# A nanobody against the helix and loops of TdcF

A protein surface that mixes charges, small hydrophobic side chains and exposed backbone poses a problem of balance. A binder must cover the nonpolar patches while compensating the polar groups that it takes away from water. The bacterial reactive intermediate deaminase TdcF presents such a site, formed mainly by a helix, the loop that follows it and the neighboring N-terminal segment.

Target sequence: MKREVVRVEPISTWLERWKAPASVVTCAGNMVFVSGLPPFDPATGEIAAGASIERQSELVMEQLKLCLVTAGASLDSVMKCNVFCTSAKHFATFNAVYARYFPKDPPTRIFVCIPEWTGPFDVEIDCIAMV

Starting nanobody (VHH): QVQLQESGGGLVQPGGSLRLSCAASGLIDSIKSMSWYRQAPGKERELVATTAWNVDATQYADSVKGRFTISRDNAKNTVSLQMNSLKPEDTAVYYCNLRARVRGEAQSYWGQGTQVTVSS

The two are predicted to dock like this:
Amino acid sequence: MKREVVRVEPISTWLERWKAPASVVTCAGNMVFVSGLPPFDPATGEIAAGASIERQSELVMEQLKLCLVTAGASLDSVMKCNVFCTSAKHFATFNAVYARYFPKDPPTRIFVCIPEWTGPFDVEIDCIAMV
Amino acid sequence: QVQLQESGGGLVQPGGSLRLSCAASGLIDSIKSMSWYRQAPGKERELVATTAWNVDATQYADSVKGRFTISRDNAKNTVSLQMNSLKPEDTAVYYCNLRARVRGEAQSYWGQGTQVTVSS
Repeated sequence: MKREVVRVEPISTWLERWKAPASVVTCAGNMVFVSGLPPFDPATGEIAAGASIERQSELVMEQLKLCLVTAGASLDSVMKCNVFCTSAKHFATFNAVYARYFPKDPPTRIFVCIPEWTGPFDVEIDCIAMV
Repeated sequence: QVQLQESGGGLVQPGGSLRLSCAASGLIDSIKSMSWYRQAPGKERELVATTAWNVDATQYADSVKGRFTISRDNAKNTVSLQMNSLKPEDTAVYYCNLRARVRGEAQSYWGQGTQVTVSS
């Protein structure tokens, strides 16, 4: 099976402007891989540095959903999420947002706190889904 | 040759409605998603709405939620955008985007665009 790159606008353009060497979505067969992305502000295309954890969480979840829909998948077909954050203090706030997107039978997940990041944001999520 | 035929644009007063339509034709293996984007003069092209083709999943820009509805007719390979409660800020060229497999490859196609003008 052949690996395919799927552009998801406007996120792909914003990621390229940030010069990140990553594709937003890749697919092979019935598998869909969605990149971990910074929380972009949709009004500006800039990373929402300094936004509340709730807002950053909403942005990364909305981006995840857009990527899935563009690739012909849905949140219901997500198999695994990897969640990264800057502090364990964010766990309850992130989960409250996250649960709005996975209200029933959520995918498998890891939630990990990282003491140092290179970017000016606090939450990141990637996923693997099926179509 | 894959082609997108857009229709339904025009001039409308604030508060009015329009329905855009985009039909995909040609030899298409499978459609993954269809989307509407728009571009106002001097602005970047922005997402309006997108729908997955084979699952019930949609996404809207915040600025149009509650006013616009994307829908699909899989039998006709057609996506529509019902635009209600139109505002002058909705004035733009609207573009249909198709993501599909064609001859075994993932491809992206854009329509020519249809003008929507909202003014009194």

All structures here are computer models, and every effect on binding is predicted from them rather than measured. Residues are numbered sequentially along each chain, without an antibody numbering scheme. Each mutant of the nanobody is compared with the working design, the best one up to that point.

## CDR1 and CDR2 around the end of the helix

The CDR1 mutation p.Lys32Thr is predicted to diminish binding. The binder's Lys32 only grazes target Thr70, Ala71 and Gly72, whereas threonine settles against Ala71. That closer contact does not explain the loss, and lysine stays.

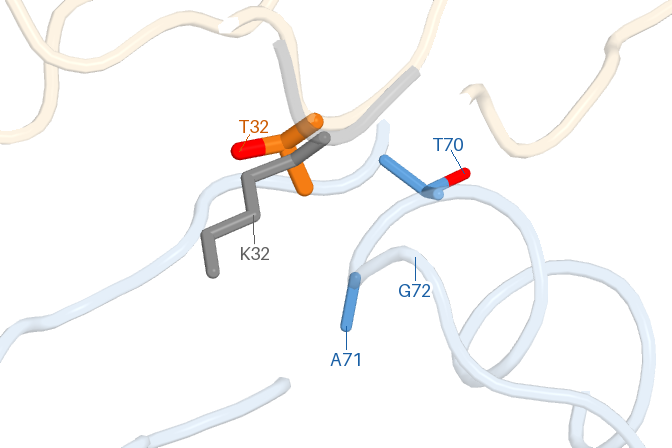
The p.Lys32Thr site, with the old side chain in gray, the new one in orange and target Thr70, Ala71 and Gly72 in blue. These views use one predicted model apiece and draw its polar contacts as dashes; only those that persist from model to model count as bonds in the text.

In CDR2, p.Ala57Gly is predicted to be harmless, though it brings no gain. Alanine rests against target Ser74, while glycine makes only glancing contact with Ser74 and Val69. The methyl group seems to contribute little, and the working design is unchanged.

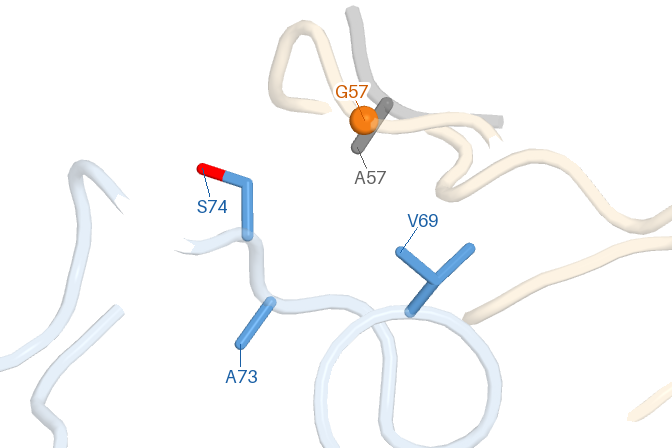
The p.Ala57Gly site beside target Val69, Ala73 and Ser74.

The calculation strongly disfavors p.Ser33Asp. The binder's Ser33 lies against target Thr70 and hydrogen-bonds to its backbone, but the aspartate mutant cannot be placed reliably on the target. A plausible reason is that the end of a helix exposes carbonyl oxygens, which welcome a hydroxyl donor and repel a carboxylate. Serine is retained.

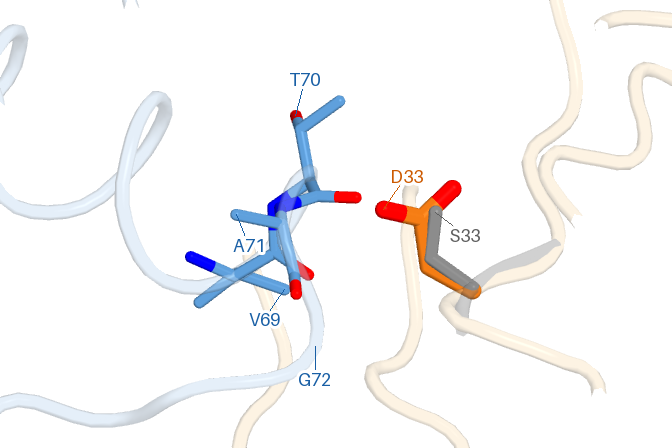
The p.Ser33Asp mutant laid onto the working design's pose, with target Val69 through Gly72.

The mutation p.Thr51Phe is expected to hurt. Both side chains at this CDR2 position only skim target Val69, although the binder's Gln59 gains contact with that valine in the mutant. The contacts offer no clear cause; the large ring may fit poorly within the nanobody itself. Threonine stays.

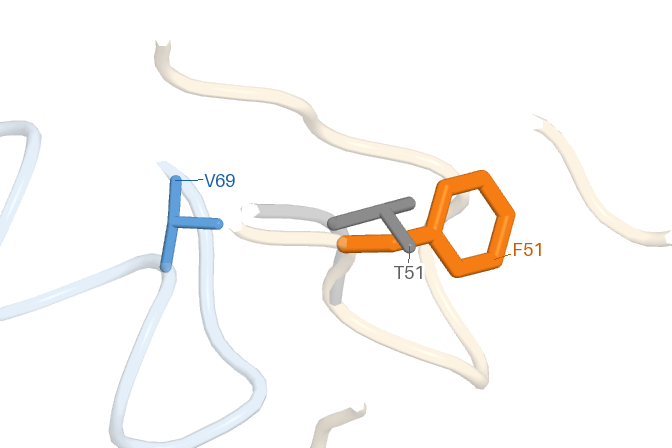
The p.Thr51Phe site near target Val69.

## The N-terminal segment and the helix face

For p.Glu105Leu, in CDR3, predicted binding is essentially unchanged. Glutamate forms a salt bridge with target Lys2, whereas leucine merely brushes Lys2 and Glu4. Elsewhere, the binder's Arg99 gains packing against target Arg7. The bridge may be worth little, as is common for ion pairs exposed to water, or the new packing may offset its loss. The mutation is not carried forward.

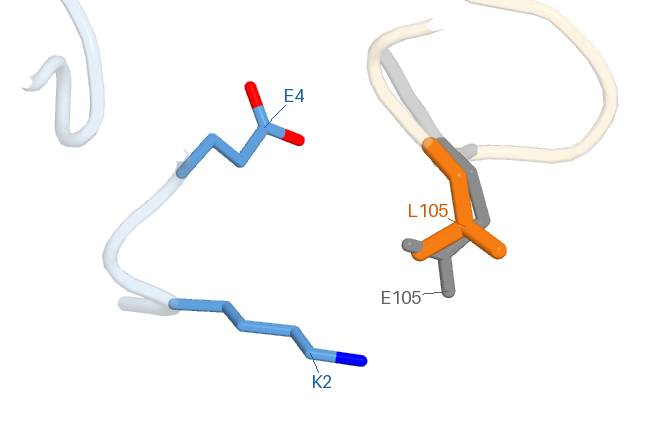
The p.Glu105Leu site with target Lys2 and Glu4.

The CDR2 mutation p.Gln59Met is predicted to boost binding. Glutamine hydrogen-bonds to both the side chain and the backbone of target Glu62 and lies against Lys65 and Leu66. Methionine gives up those bonds and packs against all three residues. The binder also loses a backbone hydrogen bond from its Thr58 to target Lys65, while its Arg99 gains packing against target Arg7.

Despite its charges, this helix face offers considerable nonpolar surface, made of the leucine and the methylene groups of the glutamate and lysine. A flexible thioether can probably cover it without the cost of stripping water from an amide. Met59 enters the working design.

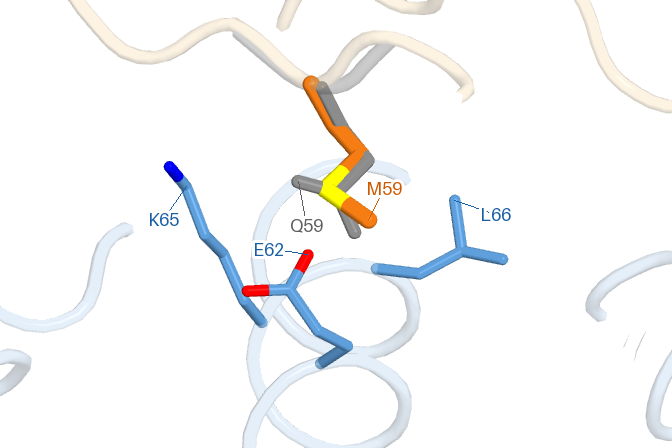
The p.Gln59Met site against target Glu62, Lys65 and Leu66.

On this background, p.Lys32Leu is predicted to be harmful. In the model of the updated working design, the binder's Lys32 forms a salt bridge with target Glu4 and packs against Val6 and Ala71. Leucine has only faint contact with target Val6 and the stretch from Val69 to Gly72. Lysine's charge and reach may explain why it outperforms both leucine and threonine, although the starting model lacks this bridge. Lysine is kept.

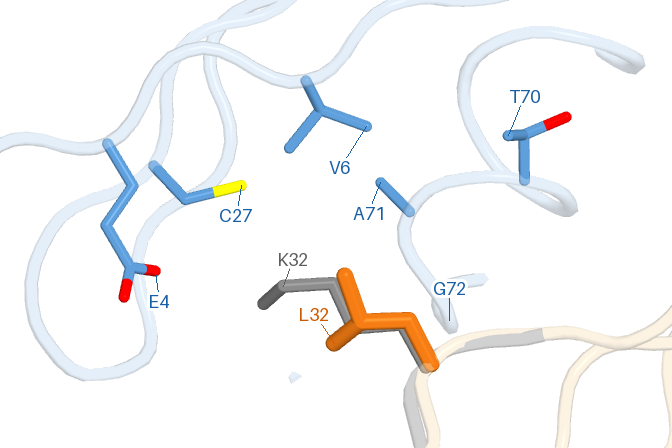
The p.Lys32Leu site, with target residues including Glu4, Val6 and Ala71.

The CDR3 mutation p.Ala106Pro is disfavored by the calculation. Alanine and proline both sit against target Glu4, but the mutant loses the salt bridge between that glutamate and the binder's Lys32. Proline restricts the backbone and removes an amide hydrogen, which could disturb the arrangement of the neighboring loops. Alanine remains.

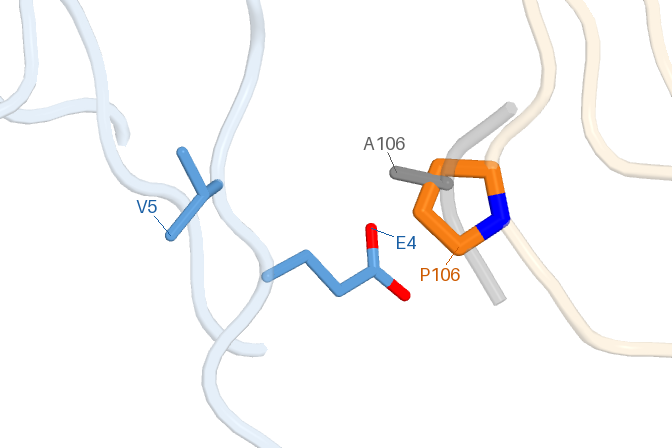
The p.Ala106Pro site beside target Glu4 and Val5.

## CDR2 against the loop and the C-terminus

The mutation p.Ala52Val is expected to hurt severely. The binder's Ala52 fits against target Gly72, and with valine there is no trustworthy model of the complex. Glycine lets a partner come very close to the backbone, so there may be no room for two more methyl groups. Valine is rejected.

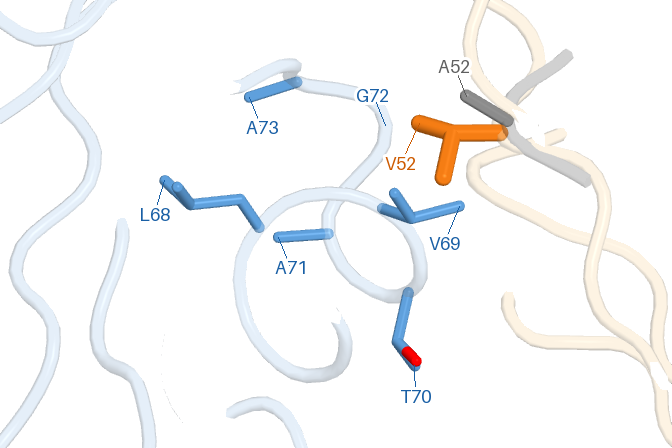
The p.Ala52Val mutant laid onto the working design's pose, with target Leu68 through Ala73.

At the same position, p.Ala52Leu is predicted to diminish binding sharply. Alanine's close fit with target Gly72 again gives way to an uncertain placement. Leucine branches one carbon farther out than valine, so their shared outcome suggests that bulk itself is the obstacle. The working design keeps Ala52.

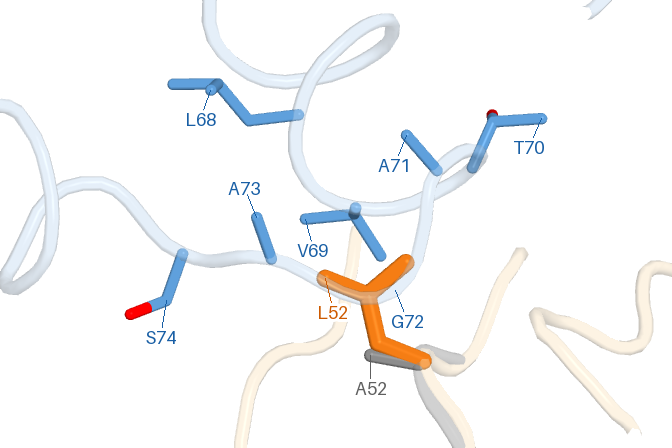
The p.Ala52Leu mutant superimposed on the working design's pose, with target Leu68 through Ser74.

The calculation favors p.Val55Lys. Valine contacts target Ala73, and lysine preserves that contact while extending to Val131. Its long methylene chain appears to span the gap between the two. Because Val131 ends the target chain, attraction to the terminal carboxylate is also conceivable, though the model shows no salt bridge. Lys55 joins Met59 in the working design.

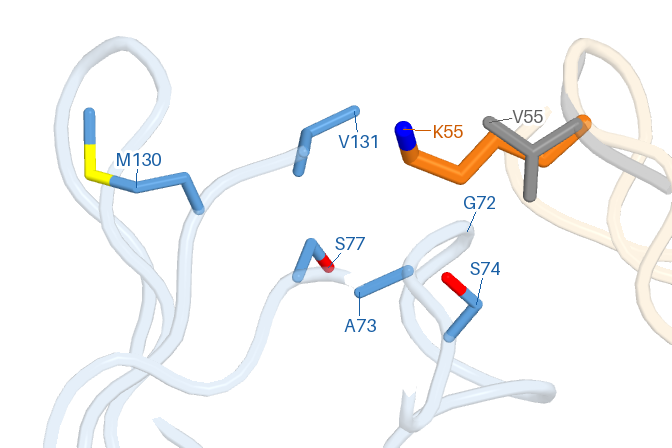
The p.Val55Lys site, with target residues including Ala73, Met130 and Val131.

The mutation p.Lys55Asn is predicted to be harmful. Asparagine trades lysine's packing against target Ala73 and Val131 for hydrogen bonds to the backbone of Gly72 and Ala73, and the binder's Ala57 gains contact with target Val69. The new bonds may do little more than replace bonds to water, leaving the loss of reach and charge uncompensated. Lysine stays.

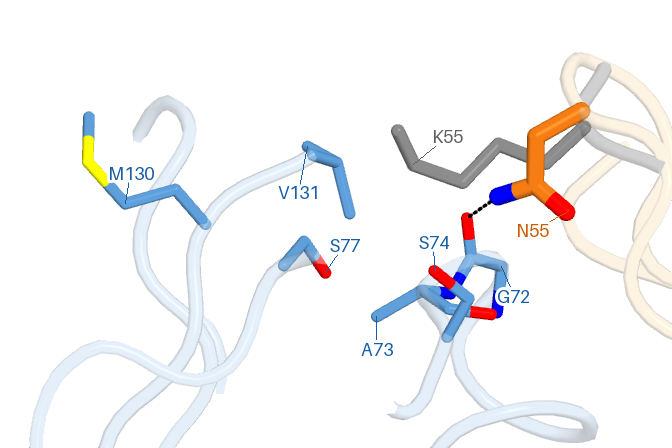
The p.Lys55Asn site, with target residues including Gly72, Ala73 and Val131.

With p.Lys55Leu, binding is predicted to diminish. Leucine holds on to target Ala73 but loses Val131. Hydrophobic bulk apparently cannot stand in for lysine, and the mutation is set aside.

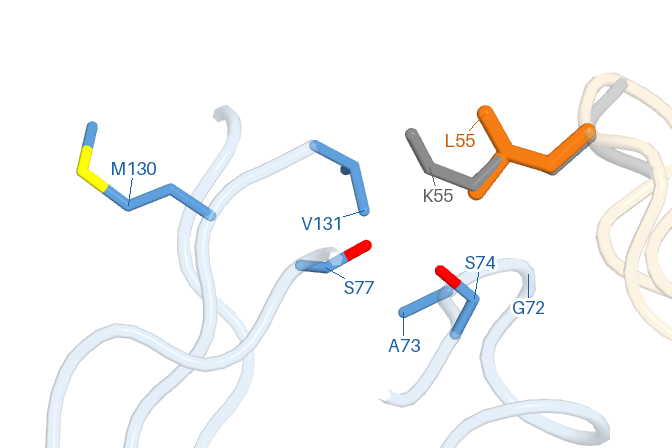
The p.Lys55Leu site, with target residues including Ala73, Ser77 and Val131.

The isomeric mutation p.Lys55Ile is disfavored by the calculation. Isoleucine lies against target Ala73 and Ser74, and the binder's Met59 picks up target Val69, but the Val131 contact disappears. Of the five residues examined here, only lysine packs against Val131 and only lysine is charged, so the two effects cannot be separated. Lys55 is retained.

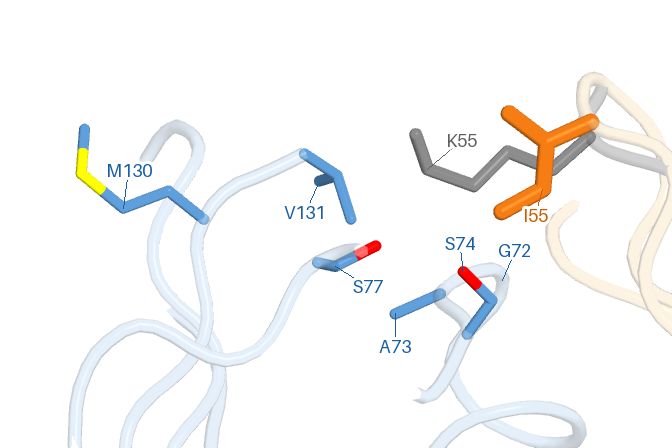
The p.Lys55Ile site, with target residues including Ala73, Ser74 and Val131.

## CDR3 between the helix and the N-terminal segment

The mutation p.Arg99Asn is expected to help. The binder's Arg99 hydrogen-bonds to the backbone of target Arg7 and packs against Arg7 and Thr70, whereas asparagine keeps only the Thr70 contact. The contacts alone do not account for the gain. A short, neutral side chain may relieve repulsion between the two arginines and cost less to immobilize. Asn99 is carried forward.

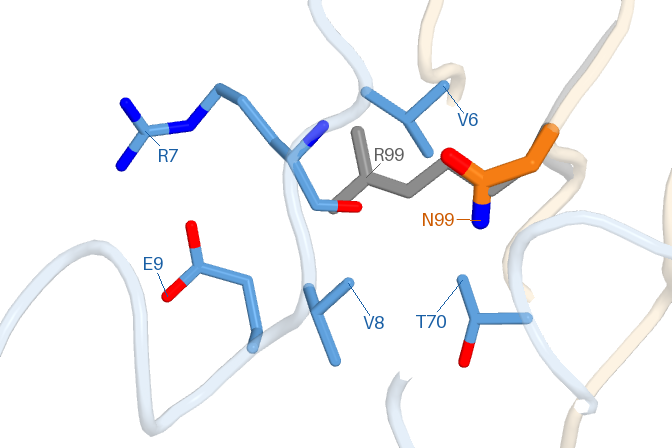
The p.Arg99Asn site with target Val6 through Glu9 and Thr70.

## The whole interface

The best design overall is p.Val55Lys + p.Gln59Met + p.Arg99Asn. The calculation strongly favors it over the starting nanobody, and its interface is modelled with confidence.

Final sequence: QVQLQESGGGLVQPGGSLRLSCAASGLIDSIKSMSWYRQAPGKERELVATTAWNKDATMYADSVKGRFTISRDNAKNTVSLQMNSLKPEDTAVYYCNLNARVRGEAQSYWGQGTQVTVSS

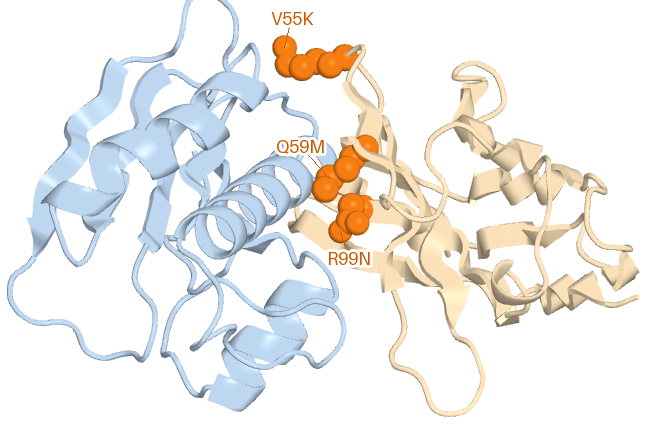
The final complex, with the target in pale blue, the binder in pale orange and the side chains from p.Val55Lys + p.Gln59Met + p.Arg99Asn as orange spheres.

The predictions favor a binder with small residues at the end of the target helix: a hydroxyl at position 33 for the backbone of target Thr70, and alanine at 52 against target Gly72. Around these they favor a flexible nonpolar side chain at 59 across target Glu62, Lys65 and Leu66, and a short neutral one at 99 beside target Thr70. Long, positively charged lysines are preferred at 32 and 55, reaching target Glu4 and Val131 respectively.

The modelled interface also pairs the binder's Tyr37, Glu44, Leu47 and Arg101 with target Glu9, Arg17, Leu66 and Glu4, in that order, although no mutant tests their importance. Binder positions 57 and 105 each tolerate the one replacement tried.

The predictions argue most strongly against aspartate at binder position 33 and added bulk at 52. They also disfavor phenylalanine at 51, proline at 106 and shorter, uncharged replacements for either lysine. At 55, 59 and 99, the favored residue is never the one that makes the most hydrogen bonds, which suggests that fit, reach and charge are better guides on this surface.